Our target was a ribosomal L7/L12-like protein from Actinomycetes, possibly just one domain of it: MSSDAQDIADLRRQVQRQGELIDDLYRRLGLAGPPAPAAPTAENIPPEIADAIKAGKMPLALKLWHQRTGVSLSEAKEQIDAFARSMG

We started from this 64-residue minibinder: MSKEELRELIEEDERQRESFKRELRRREAEGGDEEEIEATRDLIRMAAKEIKETKRKLRRALNS

Structure prediction before any mutation:
């Protein structure tokens, strides 16, 4: 028997088992899926994003924040708008 | 994520994409900063990708 073929089969079973355990953990915690990334704060926002907001370059700030965090564009816009208001 | 949540995300993302398109037209008409125009074009592209991916998730959920 090829050791590569057996190794692949073993890895597939292990990945399946880990996925089942992860799903079970989320159900026990009452979660629908992985937690969302944290909203921006003065402590966690990159300076270039804060600078873009101060310059009124909101499309750039939104693009950079979306790219950095992976949150949806709608969520990123709400977060950036709220943070911009907190600055002012 | 439920089918209802997926539909709501699609609608929200479509509204957001239309808002970006309106903003792009405004900035292009004003002869605005090229960096902001390009960022707005990128946001439209990203929104289209998000809508497409979420529609695929909804179709899989409907077909299961």
């Amino acid at each position: 028997m090829s050791s590569d073929a057996q190794d692949i089969a073993d890895l597939r079973r292990q990945v399946q088992r880990q996925g089942e355990l992860i799903d079970d953990l989320y159900r026990r915690l009452g979660l629908a899926g992985p937690p969302a990334p944290a909203a921006p704060t003065a402590e966690n926002i990159p300076p270039e994003i804060a600078d873009a907001i101060k310059a009124g370059k909101m499309p750039l700030a939104l693009k950079l924040w979306h790219q950095r965090t992976g949150v949806s564009l709608s969520e990123a816009k709400e977060q950036i708008d709220a943070f911009a208001r907190s600055m002012g | 994520m439920s089918k209802e949540e997926l539909r709501e995300l699609i609608e929200e993302d479509e509204r957001q994409r239309e808002s970006f398109k309106r903003e792009l037209r405004r900035r292009e008409a004003e002869g605005g900063d090229e960096e902001e125009i390009e960022a707005t074009r990128d946001l439209i592209r990203m929104a289209a990708k998000e809508i497409k991916e979420t529609k695929r998730k909804l179709r899989r959920a409907l077909n299961s």

The site ran from target G56 and K57 in a loop, through a helical stretch carrying P59, L60, L62, K63 and H66, to S72, L73, S74 and K77. The binder faced it with two helices and their connecting loop. Every structure and every effect on binding here was computed, not measured. Each variant was compared with the baseline, the best design up to that point.

## R27K and L43R

R27K with L43R: a far worse binder, by prediction. Binder R27 had rested on target P59, and L43 on P59, L62 and K63. The variant had no reliable pose. A positive charge among hydrophobic groups and beside a lysine was a plausible cause, but we could not separate the mutations.

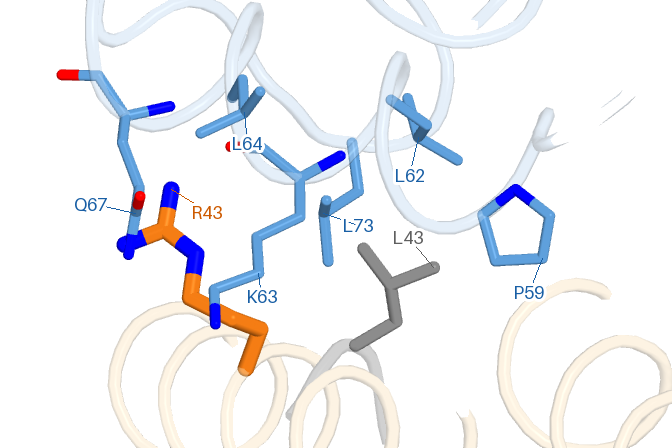
L43R laid onto the earlier pose near target P59, L62 and K63, with the old side chain gray, the new one orange and target residues blue. In every panel, a dashed line is a polar contact in that particular model; the discussion ignores those that don't recur across predictions.

## D13S

The D13S variant was predicted to bind better, and became the baseline. In the binder's first helix, D13 had only grazed target S74, and serine made no lasting contact. The contacts did not explain the gain.

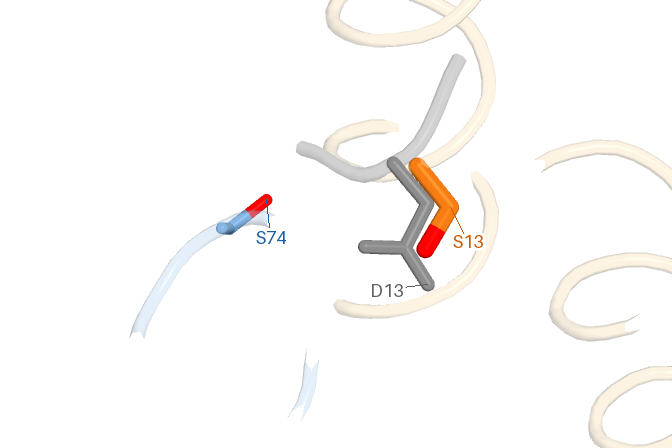
D13S beside target S74.

## E36T

Predicted binding for E36T was stronger than the baseline's, so we kept it. In the second helix, glutamate had leaned on target K57; threonine touched both K57 and P59. Its short, branched side chain may have suited the proline ring.

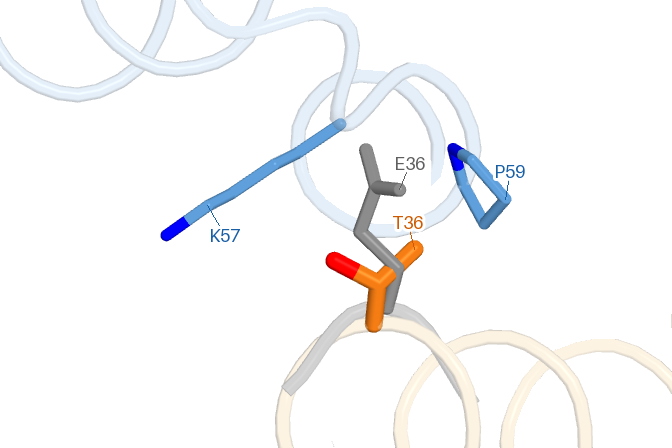
E36T with target K57 and P59, the old binder laid onto the new pose.

## F20V and L43I

F20V with L43I: a much weaker binder in the model. Binder F20 had covered target L62, which L43 also touched, and now no dependable pose emerged. Both replacements were hydrophobic, so lost reach or altered shape seemed likelier than polarity, though either mutation could have been responsible.

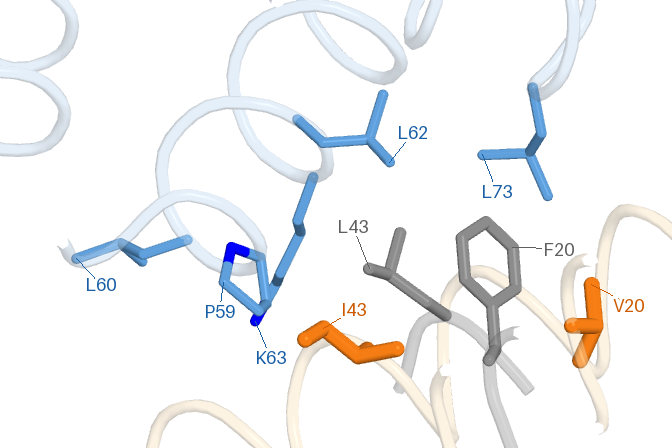
L43I and F20V laid onto the earlier pose near target P59, L62 and K63.

## R27M and I44V

The variant with R27M and I44V was predicted to bind about as well, so the baseline stayed. Methionine gave up the arginine's contact with target P59, while binder position 44 had no stable contact either way. That suggested the arginine was dispensable here.

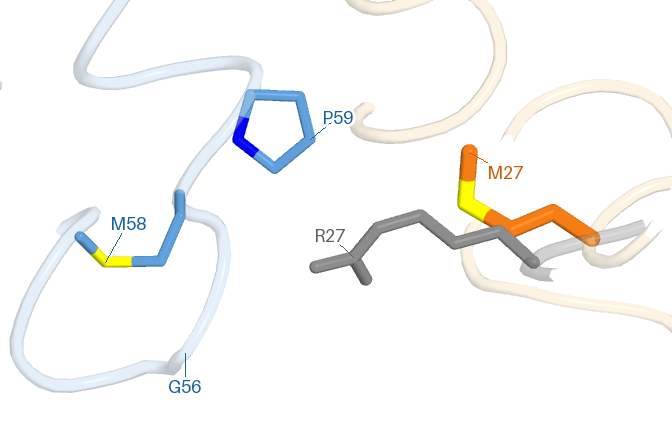
R27M near target G56, M58 and P59.

## E53N

Computed binding for E53N matched the baseline's, and we left it behind. Neither side chain, in the binder's second helix, engaged the target consistently, which fitted the indifference to losing a charge.

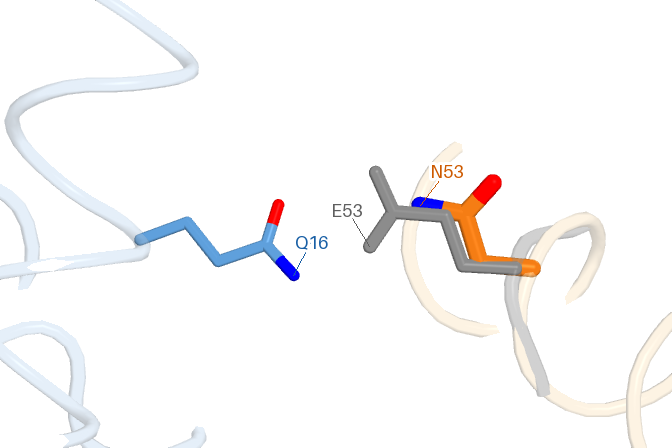
E53N with target Q16.

## A47Q

A47Q: no real change in predicted binding, and no new baseline. Alanine had just brushed target L73, whereas the longer glutamine lay against it. Elsewhere, binder Q16 reached target K77, but E35 lost its salt bridge to target K57, and M46 left K63 and Q67. Gains and losses may have cancelled.

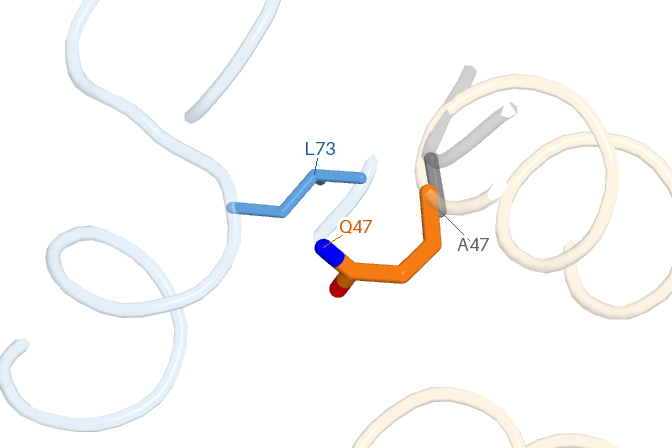
A47Q beside target L73.

## Q16L and A47Q

The variant with Q16L and A47Q bound better in the model, and both mutations went forward. In the first helix, Q16 had only skimmed target L73, S74 and K77; leucine settled against them. Q47 again met L73, with much the same shifts elsewhere. Since A47Q alone had been neutral, the gain pointed to Q16L, probably through hydrophobic packing on L73 and the carbon chain of K77.

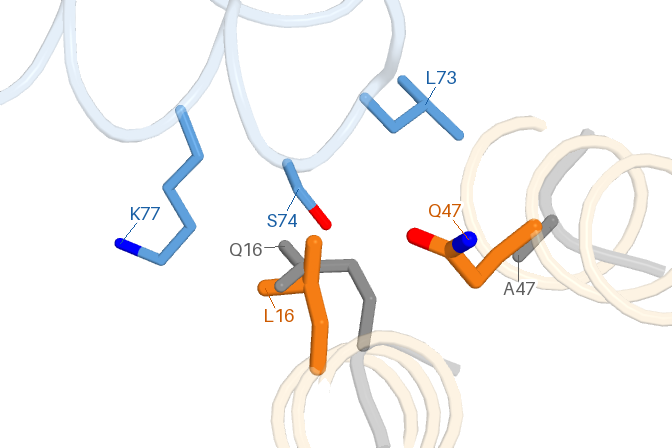
Q16L and A47Q with target L73, S74 and K77.

## D33I

Predicted binding for D33I fell below the baseline's. Aspartate in the binder's loop had sat against target K57, which isoleucine hardly reached. Binder T36 also lost that lysine, although E35 regained its salt bridge. A small acidic residue seemed the better neighbour for the positive charge.

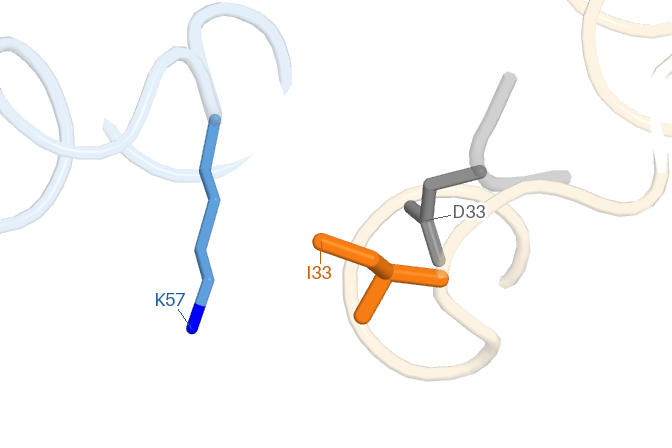
D33I beside target K57.

## T36Y

T36Y: a far poorer predicted binder. Threonine had fitted against target K57 and P59, but with tyrosine there was no trustworthy pose. Glutamate had been accommodated here too, so the bulky, rigid ring was the likely problem.

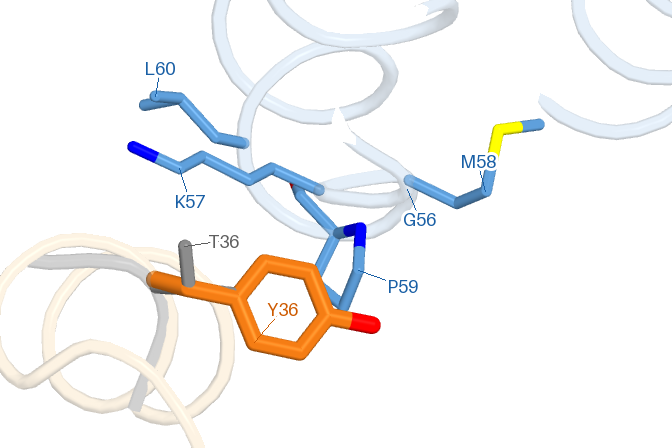
T36Y laid onto the earlier pose near target K57, P59 and L60.

## Q47S

The Q47S variant was expected to bind about equally well, and glutamine stayed. Serine all but lost the contact with target L73. Together with A47Q alone, this suggested that the contact added little.

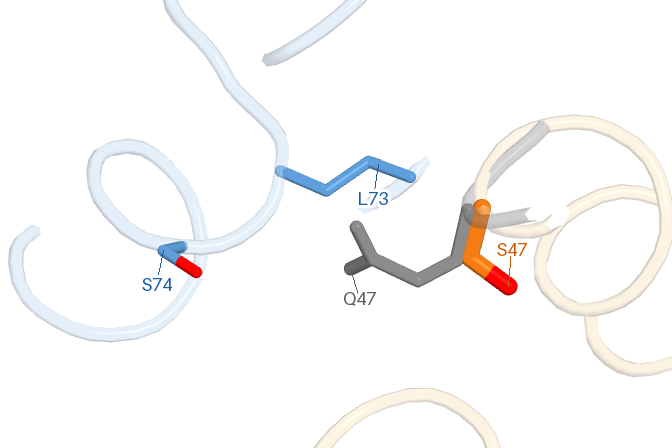
Q47S near target L73 and S74.

## R27H and M46A

Modelled binding for R27H with M46A was weaker than the baseline's. Binder R27 had touched target P59 and hydrogen-bonded to the G56 backbone; histidine did neither. Alanine scarcely reached target H66 and L73, which methionine had covered. Binder D33 and T36 also let go of target K57, while E35 bridged to it. The earlier tolerance of R27M made M46A the likelier cause, but it was never tested alone.

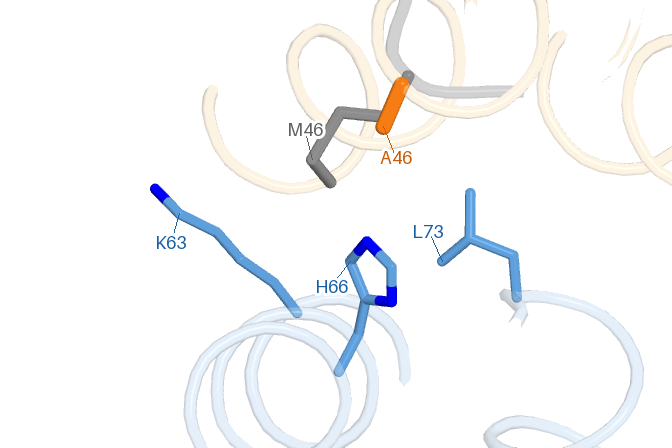
M46A near target K63, H66 and L73.

## E23V

E23V: a much worse binder, as computed. Glutamate in the first helix had lain against target P59, and the variant found no convincing pose. Valine may have been too short, or less comfortable in a helix, though one lost contact hardly explained so large a drop.

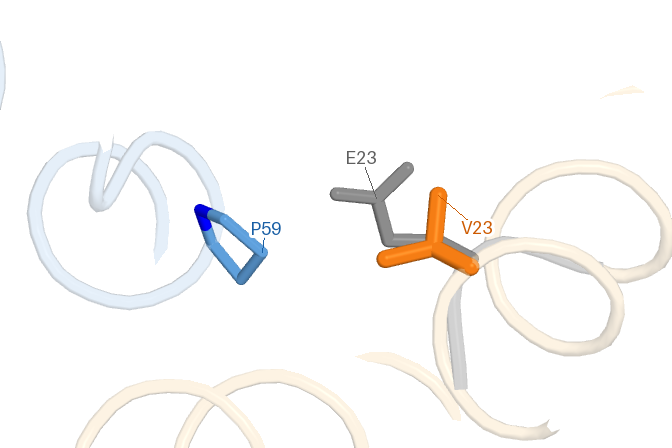
E23V laid onto the earlier pose beside target P59.

## L43M

The L43M variant was predicted to bind far worse. Leucine had nestled among target P59, L62 and K63, and even this conservative swap left the pose uncertain. All three variants altering position 43 had fared this way, suggesting a need for leucine's particular shape.

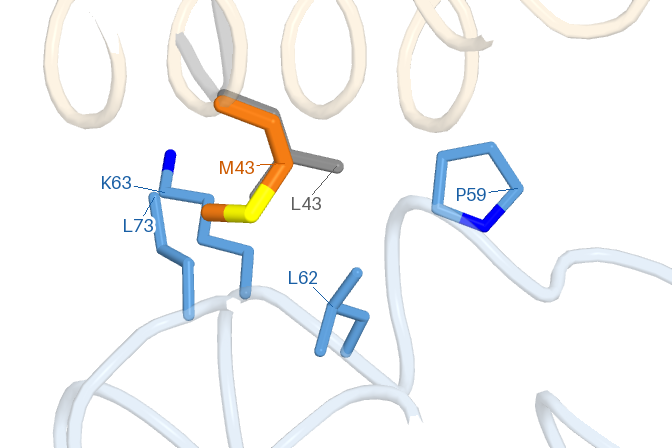
L43M laid onto the earlier pose near target P59, L62, K63 and L73.

## K57R

Predicted binding for K57R was level with the baseline's, so it was not kept. This was the binder's own K57, in its second helix. Neither lysine nor arginine held a target contact, and the charge stayed the same.

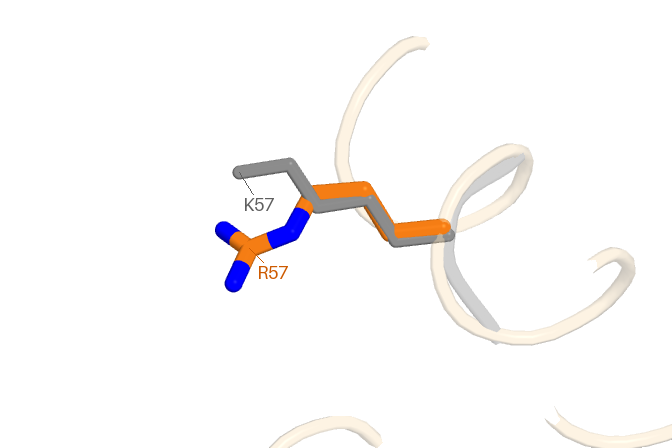
Binder K57R, the old binder laid onto the new pose, with no target residue close enough to draw.

## A39Q

A39Q: a far weaker binder, according to the prediction. Alanine in the second helix had sat against target L60, and glutamine gave no reliable pose. The helix probably lay too close to the target for a long polar side chain.

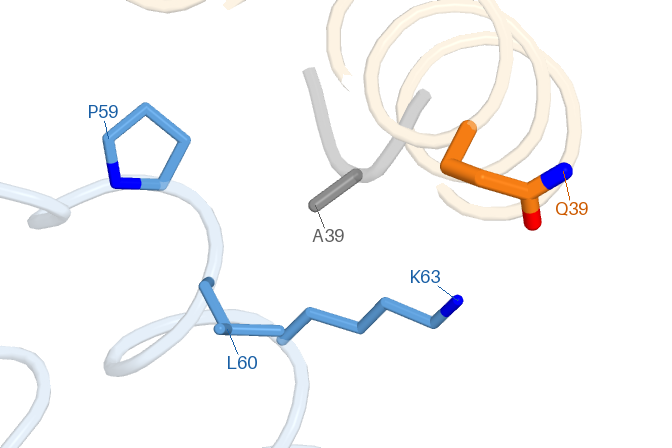
A39Q laid onto the earlier pose near target P59, L60 and K63.

## The resulting design

The best design carried D13S, Q16L, E36T and A47Q: MSKEELRELIEESERLRESFKRELRRREAEGGDEETIEATRDLIRMQAKEIKETKRKLRRALNS

It was predicted to bind far better than the starting design, with a confidently modelled interface.

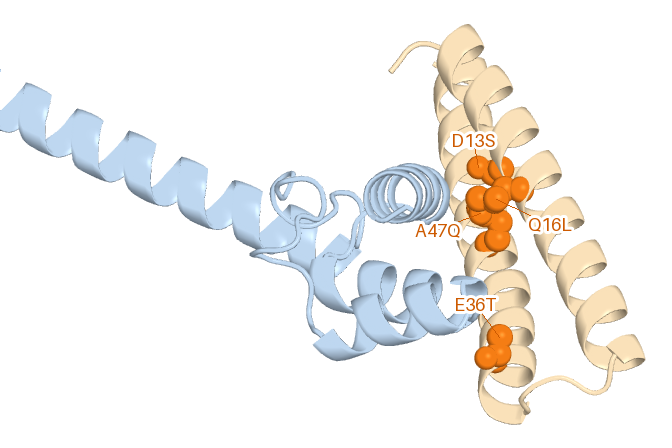
The whole final complex, target pale blue and binder pale orange, with side chains that differ from the start as orange spheres.

So what did this target want? Around target P59, L60 and L62, the predictions favored a close fit: leucine at binder position 43, alanine at 39, threonine at 36 and glutamate at 23. Around target L73, they favored leucine at 16. F20 and M46 also looked worth keeping as large hydrophobic residues, although each was changed only in a pair.

The target's lysines had acidic partners, binder D33 at K57 and D42 in a salt bridge with K63, and binder E50 hydrogen-bonded to the L73 backbone; D42 and E50 went untested. Serine was preferred to aspartate at 13, while binder positions 44, 47, 53 and 57 tolerated what was tried. Above all, the predictions argued against bulk at 36 or 39, valine at 23, isoleucine at 33, and replacing L43, even with another hydrophobic residue.